# Substitutions in a minibinder against a bacterial cupin domain protein

Target, a bacterial (S)-ureidoglycine aminohydrolase cupin domain-containing protein: MSAADTVQMLTEDPNRAVTPTLSDYDAHSEGWSETEFQVETGPSTVAGRWVGEPGWVEFDSWPYREFCVIVSGRVAVESSDGTQRFEYGPGDAFTIPQGFSGRWVTLEPTRKVFIGVTE

Starting minibinder, 70 residues: LSEEKRKKIKKQLKEVLEFVKELREKYKGTPTGEELEPYFEEFLRQVKEYPGSKLLVRPYRNAIQQVINR

The binder meets the target with its second and third helices. Helix 2 runs past target G42, P43, S44, Q98, T118 and E119. Helix 3 sets L55 against target Y25, F59, W62 and P63, and extends toward target V18 and Q38.

Every structure and binding outcome here is computed, not measured. Each design is compared with the template, meaning the best design so far.

## R45M, S53D, K54G and Y60R

This design is classed as strongly affinity-reducing in the prediction. In the template, binder R45 and Y60 hydrogen-bond to the target backbone at E119 and P43, K54 rests on target D24, and loop residue S53 grazes target D60. Methionine cannot replace arginine's bond, and aspartate near target D60 may be repelled. The variant has no reliable docked structure, however, and no single substitution can be blamed.

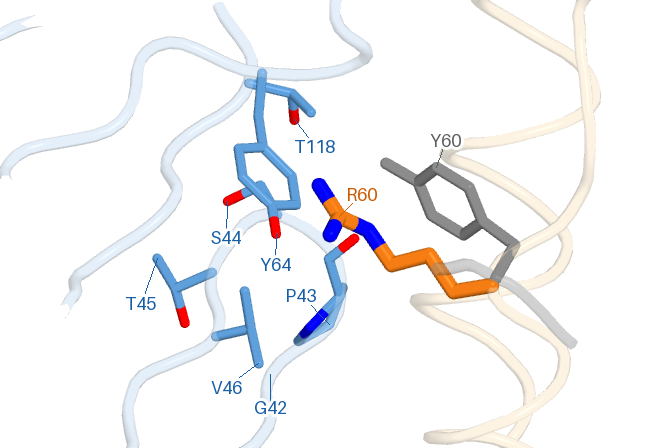
Y60R overlaid on the template's pose near target P43, Y64 and T118, with the old side chain gray, the new one orange and target residues blue. In every panel, a dashed line is a polar contact in that particular model; some don't hold up in repeat predictions, and the text doesn't count them.

## P38W, Q46L and Y50Q

Introducing these substitutions is predicted to lower binding sharply. Binder P38 originally sits against target P43, while Q46 hydrogen-bonds to target Q98 and Y50 leans on it. No convincing complex emerges. Tryptophan may crowd the target loop, and leucine lacks glutamine's bonding amide.

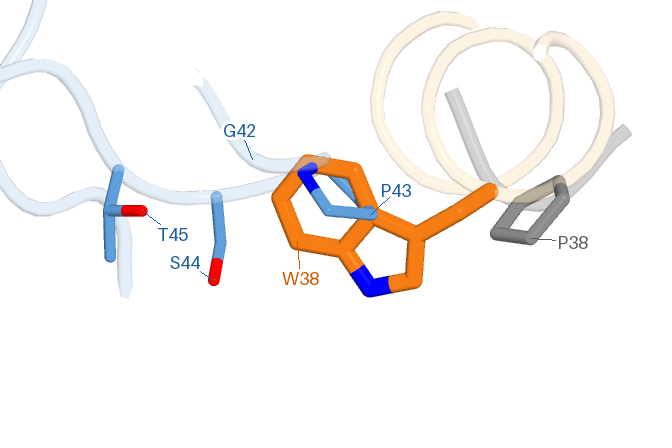
P38W overlaid on the template's pose beside target G42, P43 and S44.

## V67I

Relative to the template, V67I seems to leave predicted complex formation unaffected. Valine at this helix 3 position has no steady partner, whereas isoleucine touches target E40 and gains a backbone hydrogen bond with it. Binder Y39 also bonds to target G42, but binder E42 loses its packing against target S44. The extra contacts bring no clear benefit, so the template stays.

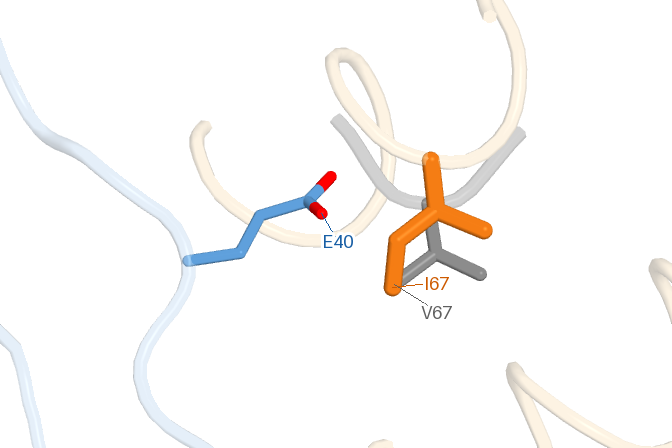
V67I beside target E40.

## E42N, R45P, Y50G and R58E

All told, this variant is predicted to bind far more weakly, and it cannot be placed reliably. The replaced residues contact target T118 and P43, E119, Q98, and P20 and Y25, respectively. Proline could distort helix 2, and R58E puts an acid near target D24, but these possibilities are not separated.

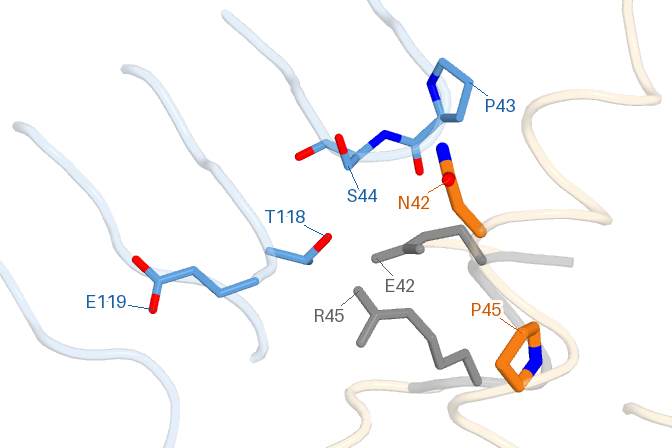
E42N and R45P overlaid on the template's pose near target P43, S44, T118 and E119.

## Q66R

Q66R is classed as affinity-neutral in the prediction. Glutamine on helix 3 hydrogen-bonds to the backbone of target Q38, and arginine both bonds to that residue and lies against it. One long hydrogen-bond donor apparently stands in for another. The template is unchanged.

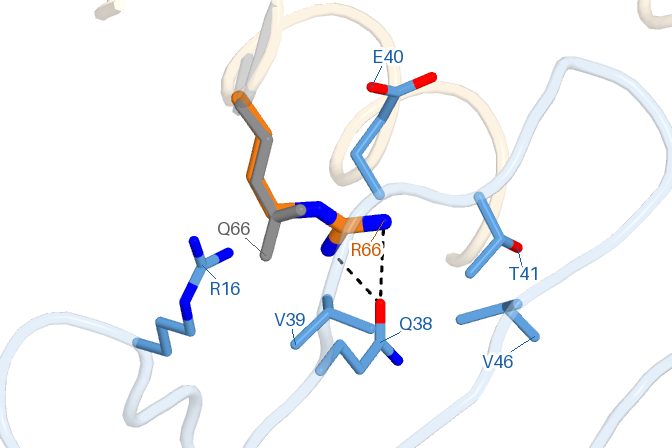
Q66R near target R16, Q38 and E40.

## Q66T

Introducing Q66T is expected to lower binding greatly, with no dependable binding mode remaining. Threonine is probably too short to reach target Q38 as glutamine does, and its beta-branched side chain suits a helix less well.

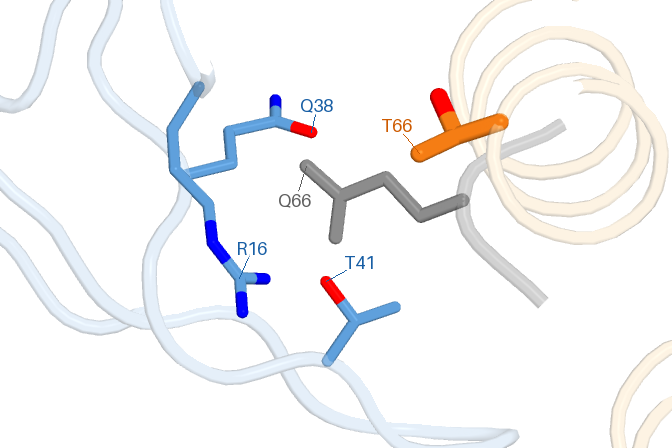
Q66T overlaid on the template's pose near target R16, Q38 and T41.

## E42L, R45E, S53F and A63V

Relative to the template, this set seems to strongly disfavor the modelled complex, leaving its geometry uncertain. E42L removes a hydrogen-bonding partner for target T118, and R45E puts a negative charge near target E119. S53F adds bulk beside target S61, while A63V alters a helix 3 position with no steady contact. Any of these could contribute.

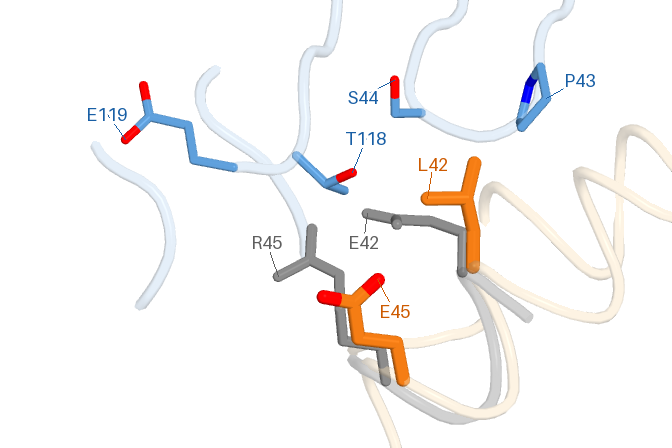
E42L and R45E overlaid on the template's pose near target P43, T118 and E119.

## N62I, Q66R and V67I

All told, this helix 3 variant is predicted to bind more strongly, and it becomes the template. Binder I62 keeps asparagine's contact with target V18 but offers a nonpolar surface. R66 forms a salt bridge with target E40, despite approaching the like-charged target R16, and I67 only brushes target E40. Binder Y39 gains a bond to the backbone of target G42.

Q66R and V67I are each neutral alone, which suggests that the gain comes from the better hydrophobic match of N62I or from the combination.

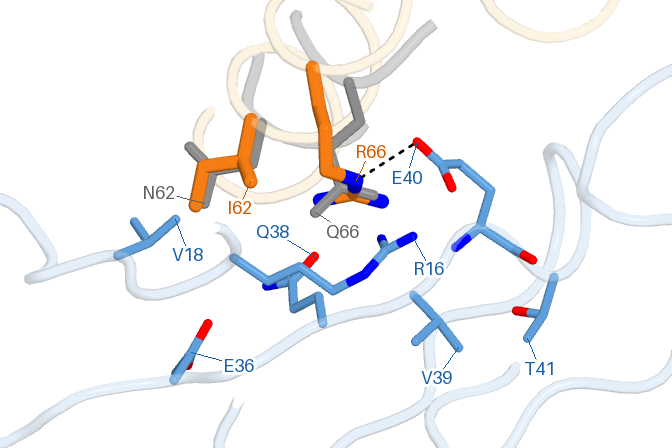
Q66R and N62I near target R16, V18, Q38 and E40.

## P59A

P59A is classed as strongly affinity-enhancing in the prediction and is carried forward. Proline rests on target Y64, whereas alanine only grazes target P63 and Y64. The gains appear nearby: binder L56 meets target P63, R58 bonds to the backbone of target T21, and Y50 reaches target G99. Contacts with target S2 and S23 are lost.

Alanine restores a backbone NH within helix 3, which plausibly lets the helix settle and present neighboring side chains better.

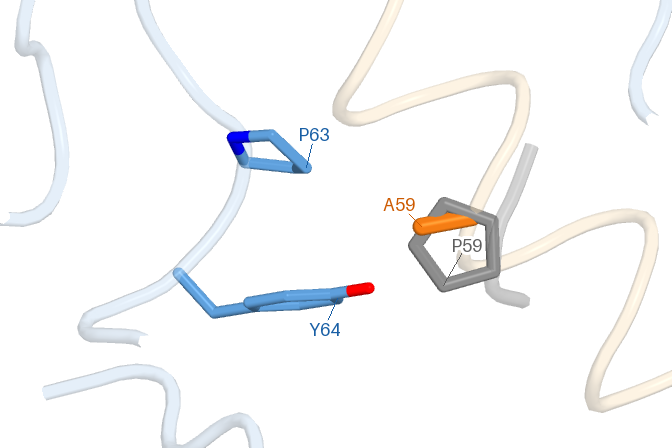
P59A beside target P63 and Y64.

## S53Y

Introducing S53Y is predicted to lower binding substantially. Serine in the binder's loop hydrogen-bonds to the backbone of target S61. Tyrosine lies against target S61 and G99 but loses that bond, suggesting that bulk cannot replace a close polar contact here.

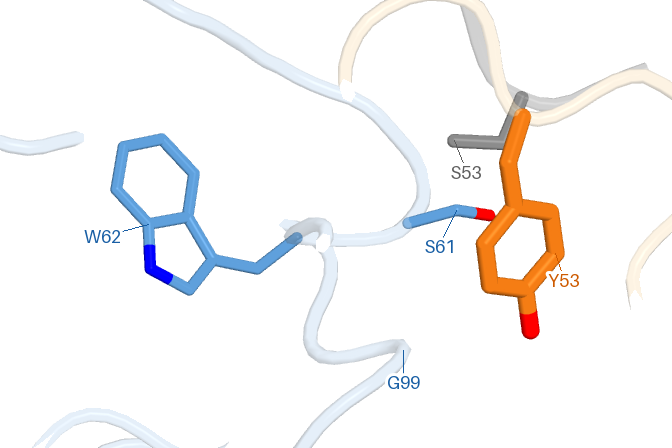
S53Y near target S61, W62 and G99.

## Q46K, Y50F and L56F

Relative to the template, these substitutions seem to disfavor predicted complex formation severely, and no trustworthy arrangement is found. Lysine may not reproduce the bond from binder Q46 to target Q98, and phenylalanine may be too large where L56 meets target P63. Y50F also removes a hydroxyl from a ring lying against target Q98 and G99. Their individual effects are unknown.

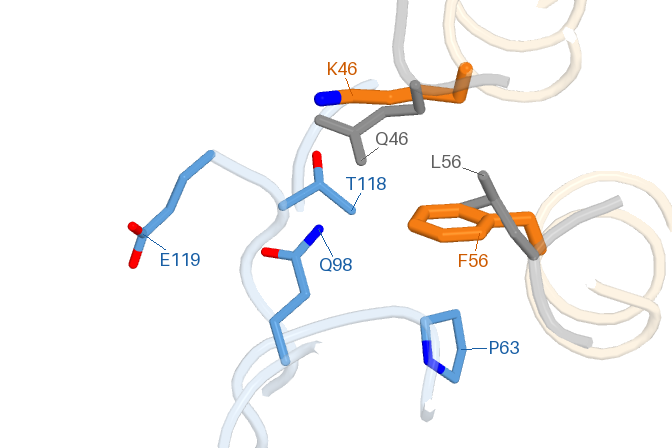
L56F and Q46K near target P63, Q98 and T118.

## Y39F, R45E, R58W and I62L

All told, this variant is modelled as binding much more weakly, without a well-defined complex. Y39F removes a hydroxyl near target G42, R45E again risks repelling target E119, and I62L reshapes the contact with target V18. Tryptophan is also unlikely to reproduce the bonds from binder R58 to target T21 and Y25.

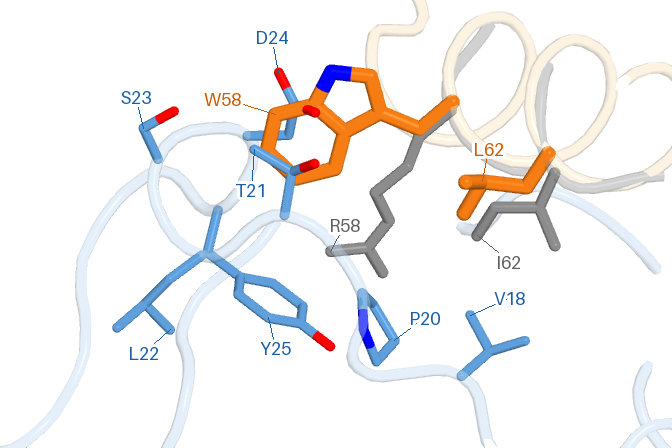
R58W and I62L overlaid on the template's pose near target V18, P20, T21 and Y25.

## E15D, E49K, Y50N and S53N

This design is classed as affinity-enhancing in the prediction, and all four substitutions enter the template. Binder K49 on helix 2 bonds to the backbone of target E119, where glutamate has no steady contact. N53 rests on target S61 and bonds to the backbone of target W62, replacing serine's bond to S61.

Binder N50 gives up most of tyrosine's packing against target Q98 and G99, and position 15 on helix 1 stays out of contact. Elsewhere, binder A59 and I62 gain target Y64 and P20. The new backbone bonds may explain the improvement, though neither is tested alone.

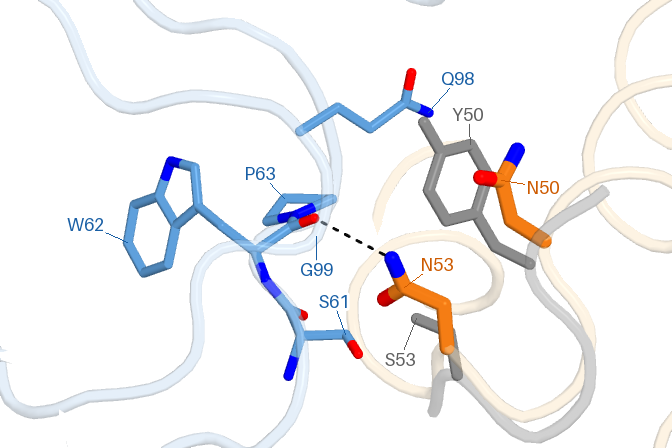
S53N and Y50N near target S61, W62, Q98 and G99.

## E42N, R45K, N53S and R66Q

Introducing this set is expected to lower binding. Binder N42 still meets target P43, but K45 loses arginine's faint contact with target E119. S53 bonds to target S61 instead of W62, and Q66 only skims target Q38, to which arginine bonds in this template. Binder A59 and I62 also slip off target Y64 and P20, so several modest losses may add up.

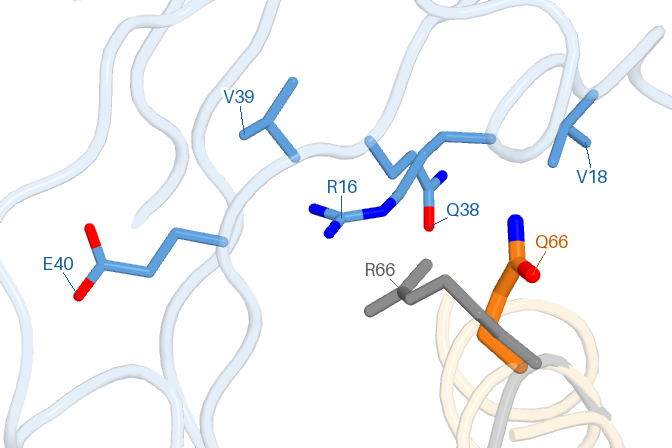
R66Q near target R16, V18 and Q38.

## Q46Y, N53V and R66A

Relative to the template, this combination seems to heavily disfavor the computed complex. Binder Y46 gains bonds to target T118 but gives up target Q98. V53 touches target P63 without asparagine's backbone bond, and A66 no longer reaches target Q38. The new contacts apparently cannot repay the lost polar ones.

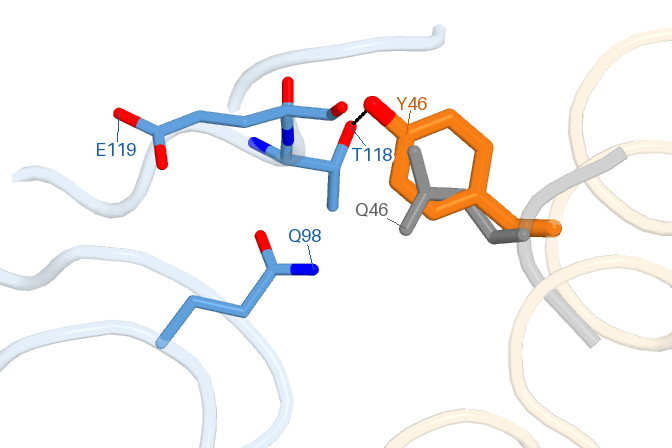
Q46Y near target Q98, T118 and E119.

## Y39Q

All told, the Y39Q variant is predicted to bind more weakly and is not kept. Glutamine on helix 2 preserves the bond to the backbone of target G42 but loses tyrosine's packing against target G42 and P43. Binder R70 also loses its salt bridge with target E40, while E42 gains a bond to target S44. The ring therefore appears to matter beyond the hydrogen bond.

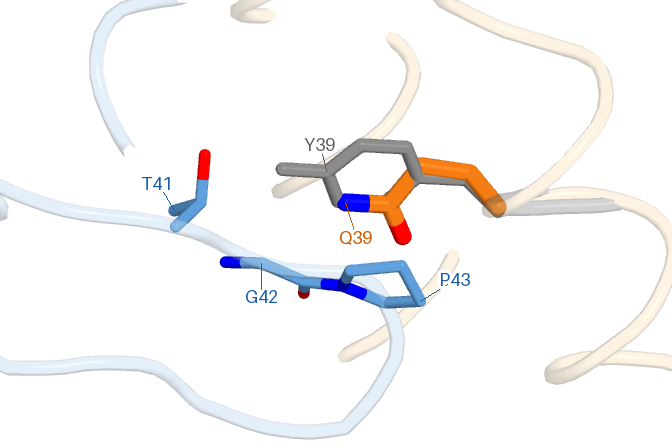
Y39Q beside target T41, G42 and P43.

## The resulting design and what the target wants

The best design carries E15D, E49K, Y50N, S53N, P59A, N62I, Q66R and V67I, and its predicted binding is far better than that of the start.

Final sequence: LSEEKRKKIKKQLKDVLEFVKELREKYKGTPTGEELEPYFEEFLRQVKKNPGNKLLVRAYRIAIQRIINR

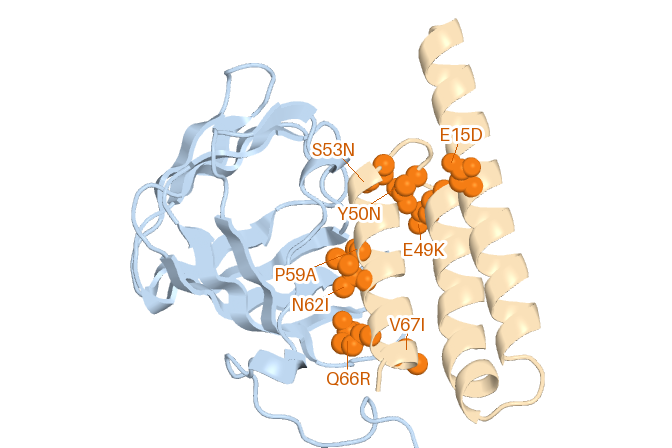
The whole final complex, with the target pale blue, the binder pale orange and side chains that differ from the start as orange spheres.

The predictions favor a helix 3 with alanine rather than proline at 59, the clearest gain from a single substitution. Around it, the best model has aliphatic L55, L56 and I62 covering the target's aromatic and nonpolar residues, with R58 bonding to target T21 and Y25, and Y60 to target P43 and T118. These roles are inferred from contacts, since none of those positions is changed alone.

They also favor tyrosine at binder 39 against target G42 and P43, a small polar residue at 53 for the target backbone, and a long donor such as arginine at 66 near target Q38 and E40. Binder Q46, K49, K54 and R70 supply further polar contacts to target Q98, E119, D26 and E40, respectively.

The substitutions to avoid, on these predictions, are S53Y, Q66T and Y39Q. Acids at binder 45 or 58 and replacements for Q46 also look unfavorable, although that evidence comes only from combined substitutions.